Biochemist: The target is a colicin D immunity protein domain-containing protein from Acrocarpospora phusangensis, possibly just one domain of it. The binder is a 63-residue minibinder.

Target sequence: MTRDGDPQDWRRLRLAWACPAQVPSGTGVARQFELMNLLVQGKISTPAFARDWLSARRTSLDNGERLRESFERAMNNVFYLLDNYSIDPSLRNPSDVSDEALIEGVRYALEDLSALDGKYRDS

Starting binder: MTAEEALEKIKALAEKLKDEPEKEVYNVASDEFRKLKRKNGIEEEDFQKAMEALAKYIEELHQ

Computed backbone of the complex, before any changes:
Amino acid sequence: MTRDGDPQDWRRLRLAWACPAQVPSGTGVARQFELMNLLVQGKISTPAFARDWLSARRTSLDNGERLRESFERAMNNVFYLLDNYSIDPSLRNPSDVSDEALIEGVRYALEDLSALDGKYRDS
Amino acid sequence: MTAEEALEKIKALAEKLKDEPEKEVYNVASDEFRKLKRKNGIEEEDFQKAMEALAKYIEELHQ
């Protein structure tokens, strides 16, 4: 018997979330989404975002959290930006993703996620 | 940049983060090191050896 909001319930049932509105609070994915919003609102620095978002991604993977294809694609796009982003300015080179490019890419990912909420939350 | 040069830069990053939990420092440093490995064409064998040294260094920082 599982309770509403039990993080392990969705893991046991192998649920894959289609949009942010379906994501339970306290999950790694919920944290990733929160961080993306903080970044575009200017409430977290890009190095702090990069560090914390990747940490939340590790949590999501450790928890067995699953995303449907379009949701996963949006998150993978952010991961690929971060894979080319150095959190330490002394390690950066000209071909790295800039702070501004990271923020813009996260904003695009949030637009995609908002569209998924519109598509799947109303269904 | 060689594996040894990259390792020294990643050790410096770990020092900046030393007040964080050891696991978190290792995770962050490892992520950044993998980026340097890719950007500089560091061979897998050299990278793995440097990663072992990094893990030991981070462990010592947290004693």

What is the site like?

Structural biologist: It runs from the target's helical R51, S55 and R58 to a stretch between L82 and D96 that is largely loop and mixes acidic and hydrophobic residues. The binder faces it mainly with helix 2. All structures here are predicted, and the binding outcomes are computed from them, not measured.

Biochemist: The first step mutates the binder with N27Y. Does that improve binding?

Structural biologist: No, it is predicted to be neither better nor worse. Either side chain rests against target R58 from helix 2. Binder E24 trades its salt bridge with target R51 for one with R58, for no net benefit. The start remains the running best.

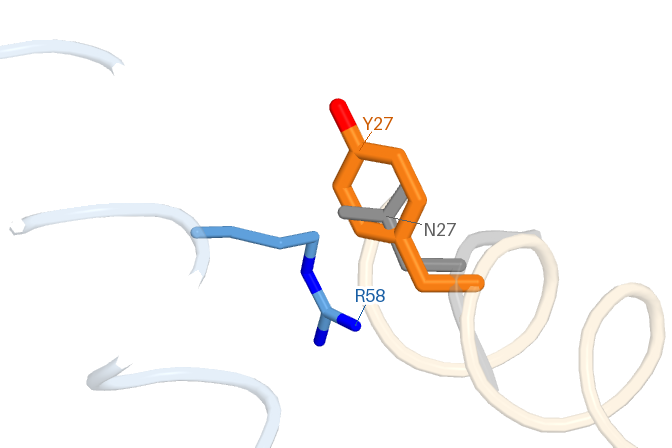
N27Y beside target R58, with the old side chain gray, the new one orange and target residues blue. Throughout, dashed lines are the polar contacts of just the one model drawn; a bond that most other predictions lack is treated as absent in the text.

Biochemist: Will the target be bound less tightly after E32L+K39R?

Structural biologist: Yes, far less in the prediction, which finds no reliable pose. In helix 2, E32 hydrogen-bonds to the backbone of target I87, which leucine's side chain cannot do. K39 reaches target S86, L91 and D96, where bulkier arginine may fit poorly. Either could be responsible.

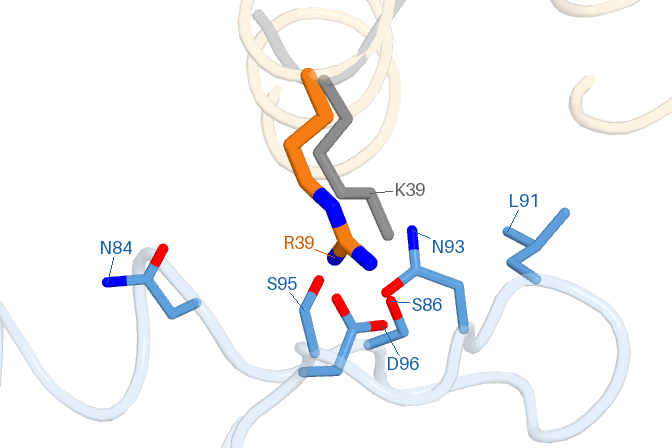
K39R near target S86, L91 and D96, laid onto the earlier pose.

Biochemist: What is the binding consequence of V28D?

Structural biologist: Enhanced predicted binding, making this the running best. Valine in helix 2 only lies against target R51. Aspartate keeps that contact and adds a salt bridge, which plausibly explains the gain. Binder E32 also picks up a hydrogen bond to target S86.

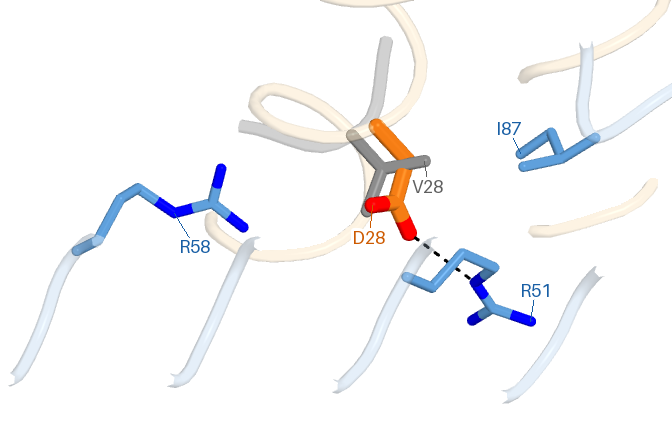
V28D with target R51, R58 and I87.

Biochemist: Would L17Y be a gain or a loss?

Structural biologist: Neither, as modelled. Leucine in helix 1 touches target R51, and the larger tyrosine also reaches I87, but that extra contact is not enough to change the running best.

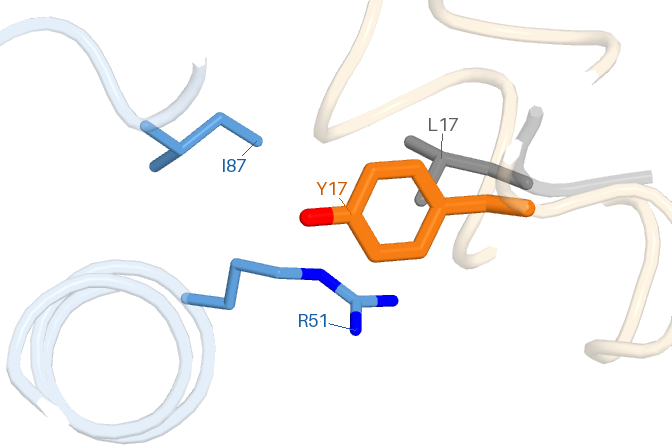
L17Y with target R51 and I87.

Biochemist: Is L17Y+D19G+P21D worth synthesizing for tighter binding?

Structural biologist: Likely yes: it is predicted to bind better and becomes the running best. Y17 again spans target R51 and I87, while binder E24 gains a hydrogen bond to target S55 and a salt bridge to R58. Loop positions 19 and 21 make no lasting target contact before or after. Since L17Y alone is neutral, the loop mutations seem to matter, perhaps by letting helix 2 settle differently.

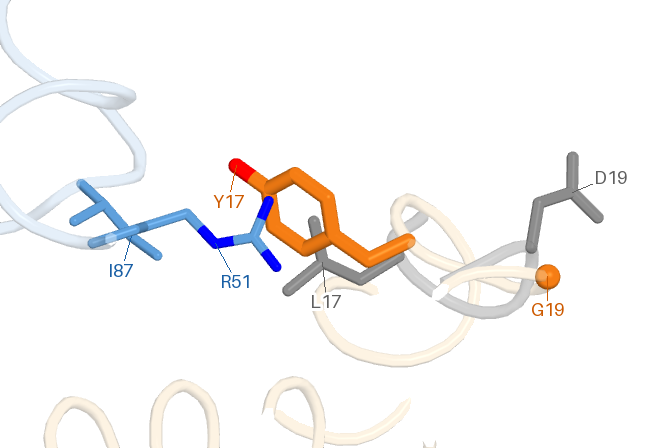
L17Y and D19G with target R51 and I87.

Biochemist: Does E24Q+E32K+K35R represent an improvement?

Structural biologist: No, a large predicted regression, with no dependable pose. Glutamine removes the charge that pairs with target R58. Lysine at 32 cannot accept hydrogen bonds from the target's S86–I87 segment, and arginine may not fit where K35 bonds to the target backbone at L82 and Y85. Their effects cannot be separated.

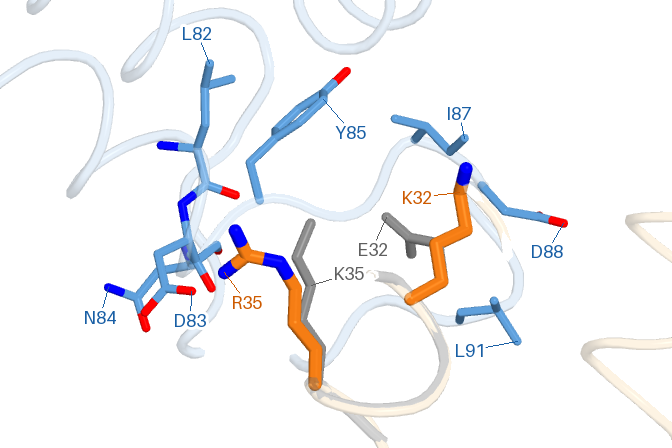
E32K and K35R near target L82, Y85 and I87, laid onto the earlier pose.

Biochemist: Does E24K+D31N+R38M loosen binding?

Structural biologist: Yes, the modelled binding is much weaker. K24 finds target D52, but gives up S55 and R58 and sits near the like charge of R51. Methionine at 38, further along helix 2, loses arginine's salt bridge and backbone hydrogen bond to target D83. Position 31 only grazes the target either way, so the other mutations are likelier causes.

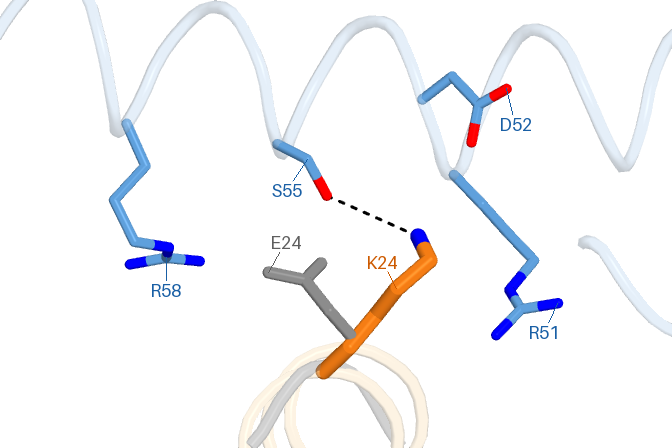
E24K among target R51, D52, S55 and R58.

Biochemist: How does D28Y affect binding?

Structural biologist: Predicted binding is essentially unaltered, so D28 stays. Tyrosine still lies against target R51, although the salt bridges to it from binder positions 28 and 20 disappear. The ring's broad surface and a new hydrogen bond from binder Y17 to R51 may compensate.

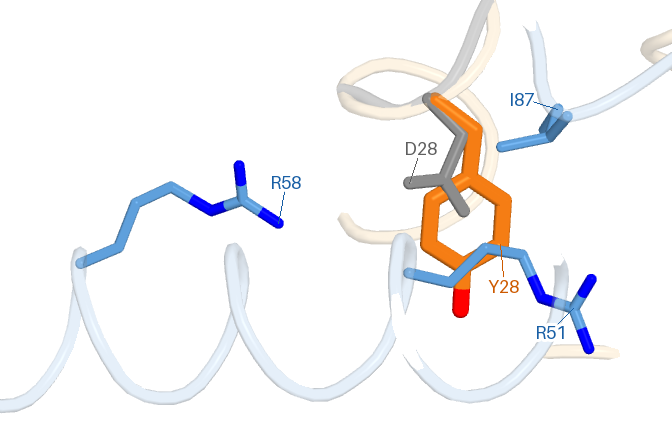
D28Y with target R51, R58 and I87.

Biochemist: Is L13P+Y17W a gain or a loss?

Structural biologist: A large predicted loss, leaving no credible pose. L13 sits against target I87 and D88, and proline there probably disrupts helix 1. Tryptophan might also crowd the space Y17 fills by target R51 and I87.

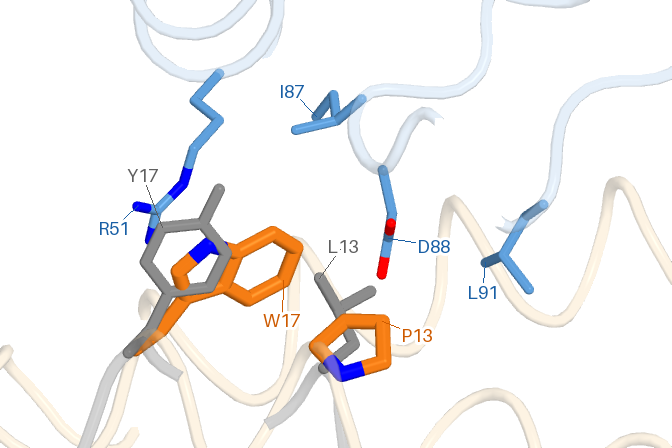
L13P and Y17W near target R51, I87 and D88.

Biochemist: Would N27Y+E59K be worth making?

Structural biologist: Likely yes: predicted binding improves, and this is the new running best. Y27 lies against target R58, as asparagine does, and position 59 in helix 3 has no steady target contact with either residue. The contacts do not explain the gain. N27Y is neutral in the starting design, but its background here differs, so neither mutation can take the credit.

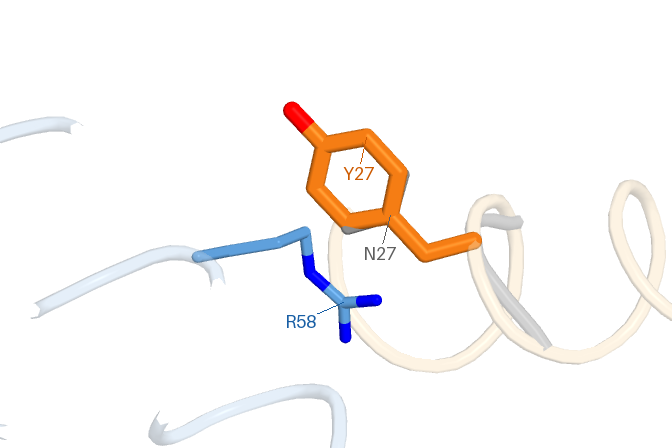
N27Y beside target R58.

Biochemist: Is R38K+K39T an improvement?

Structural biologist: No, a large computed regression. K38 keeps the charge but only brushes target D83 and N84, losing arginine's bonds to D83. The short T39 hydrogen-bonds to target N93 but misses D96 and the L91 backbone. Reach seems to matter along with charge.

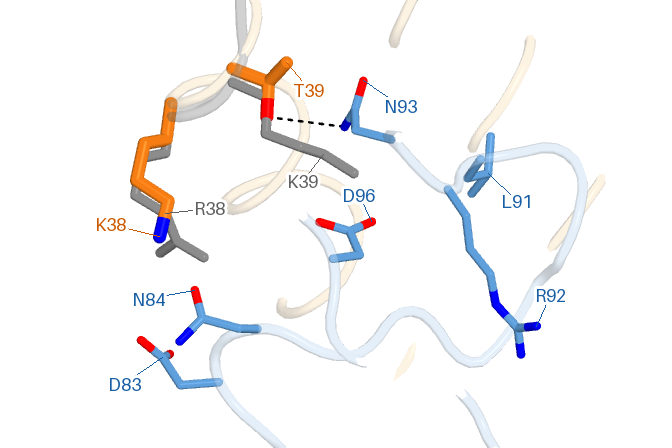
R38K and K39T near target D83, N93 and D96.

Biochemist: Will binding be less tight after Y17R+E24R?

Structural biologist: Yes, it is expected to be far weaker. R17 replaces ring contacts with a positive charge beside target R51. R24 pairs with target D52 instead of R58, and binder E20 and D28 lose their salt bridges to R51. This basic patch appears to disfavor more positive charge.

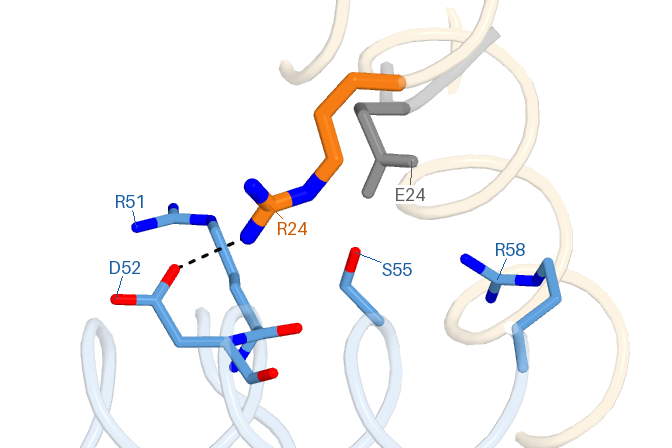
E24R among target R51, D52, S55 and R58.

Biochemist: What does D31K+R38I+K39E do to binding?

Structural biologist: It sharply reduces predicted binding, and no pose is convincing. In the earlier pose, K31 would put a positive charge near target R58, I38 could not pair with D83, and E39 would face the like charge of D96. Any of these could contribute.

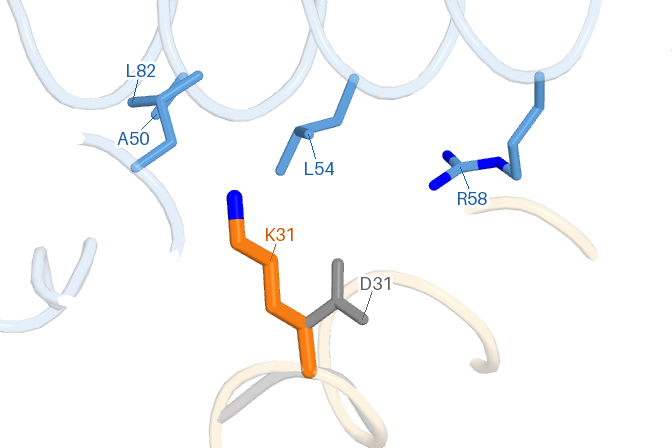
D31K near target L54 and R58, laid onto the earlier pose.

Biochemist: Gain or loss for K16I+Y17F+L36Y?

Structural biologist: A heavy loss in the model, with no trustworthy pose. K16 in helix 1 only skims target D88, and phenylalanine keeps the ring at 17 while dropping its hydroxyl. L36 in helix 2 nestles against target L91, where tyrosine may be too large, though that remains a guess.

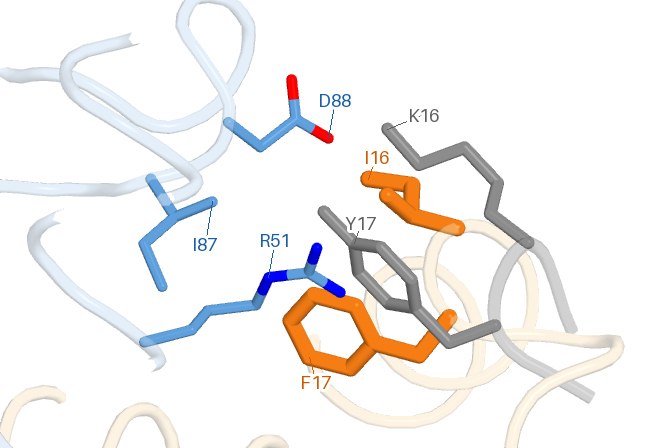
K16I and Y17F near target R51, I87 and D88.

Biochemist: Should I synthesize E24D+Y27L+D28N?

Structural biologist: No, it is predicted to bind far worse. The shorter D24 keeps the salt bridge to target R58 but loses S55, and L27 still touches R58 with a smaller side chain. N28 hydrogen-bonds to R58 but cannot form a salt bridge with target R51. Modest losses may be adding up.

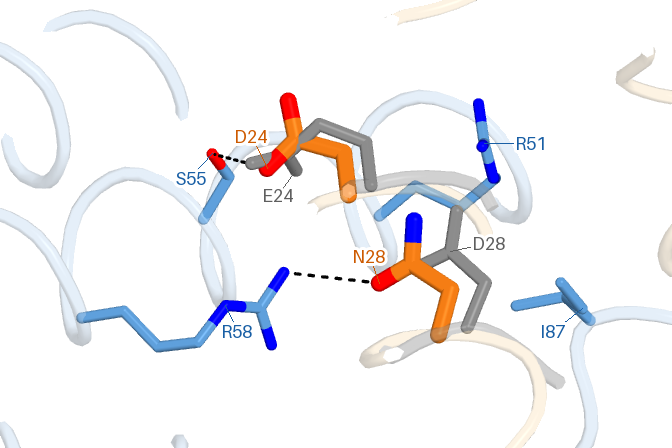
E24D and D28N with target R51, S55 and R58.

Biochemist: Does D28H improve binding?

Structural biologist: No, it is a predicted regression. Histidine stays against target R51 and hydrogen-bonds to S55, but gives up the salt bridge. Tyrosine loses that bridge without penalty, so charge is not everything here; perhaps the smaller ring compensates less well.

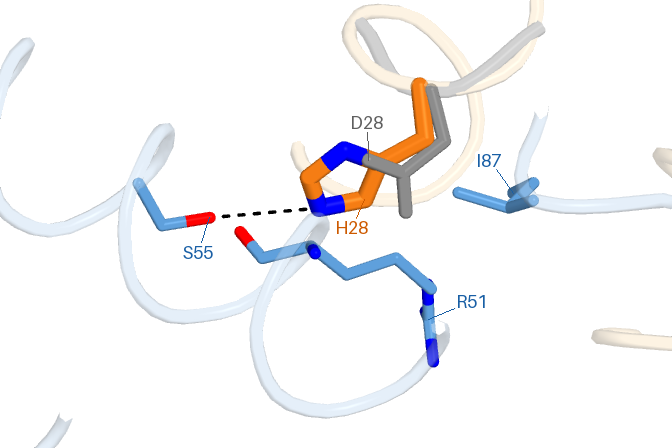
D28H with target R51, S55 and I87.

Biochemist: Is the target held less tightly after E20K?

Structural biologist: Yes, far less by prediction. E20 in the binder's loop forms a salt bridge with target R51, whereas lysine makes no stable contact. That bridge also vanishes in the neutral D28Y variant, so the reversed charge probably adds to the damage.

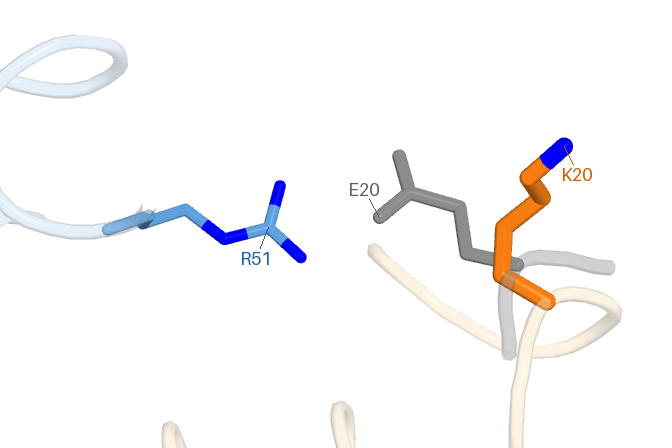
E20K near target R51.

Biochemist: And the consequence of K39M?

Structural biologist: Greatly reduced predicted binding. Methionine still touches target N93, but loses the salt bridge to D96 and the hydrogen bond to the L91 backbone. With similar length retained, this lone mutation points to lysine's charged tip as the important part.

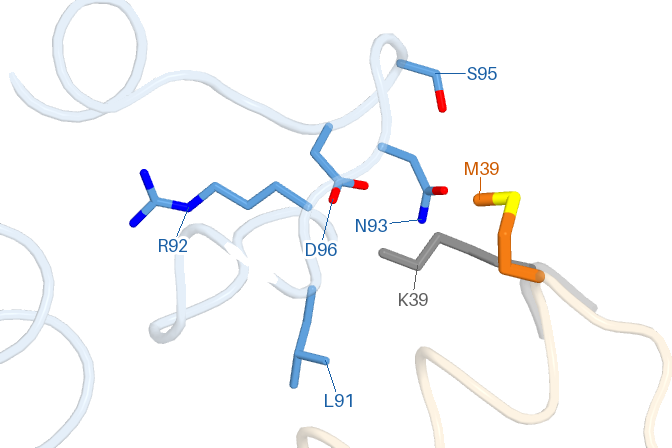
K39M with target L91, N93 and D96.

Biochemist: Would I10H+E20Q+K35R be a gain or a loss?

Structural biologist: A large computed loss, with no well-defined pose. I10 in helix 1 hardly meets target L91, though histidine might disturb the binder's own packing. Q20 lacks the charge for target R51, and R35 may upset lysine's backbone bonds to target L82 and Y85. No single cause stands out.

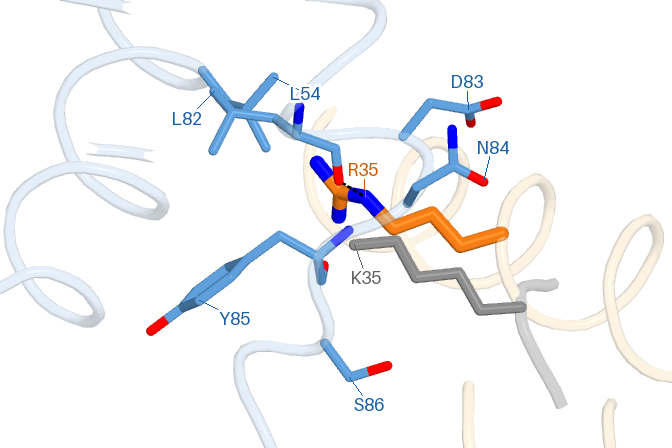
K35R near target L82, D83 and Y85.

Biochemist: Which design comes out best overall?

Structural biologist: The one carrying L17Y+D19G+P21D+N27Y+V28D+E59K. It is predicted to bind far better than the start, with a confidently modelled interface.

Final binder: MTAEEALEKIKALAEKYKGEDEKEVYYDASDEFRKLKRKNGIEEEDFQKAMEALAKYIKELHQ

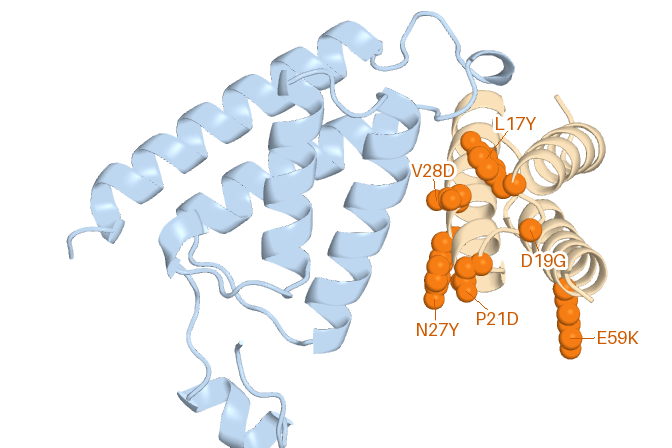
The final complex, with the target pale blue, the binder pale orange and side chains that differ from the start as orange spheres.

Biochemist: So what does this target want from a binder?

Structural biologist: The predictions favor matching its charged regions. Around target R51 and R58, they favor binder E20, E24 and D28, with tyrosine tolerated at 28. Toward target D83 and D96, they favor the long, basic R38 and K39. Between these, binder E32 and K35 hydrogen-bond to the target backbone, while L13, Y17 and L36 cover target I87 and L91, and Y27 lies against R58.

The evidence is clearest for E20, D28 and K39, each mutated alone; the case for the others rests mostly on combined mutations. The predictions argue against positive charge near target R51, against uncharged or shortened side chains at binder positions 38 and 39, and probably against proline in helix 1.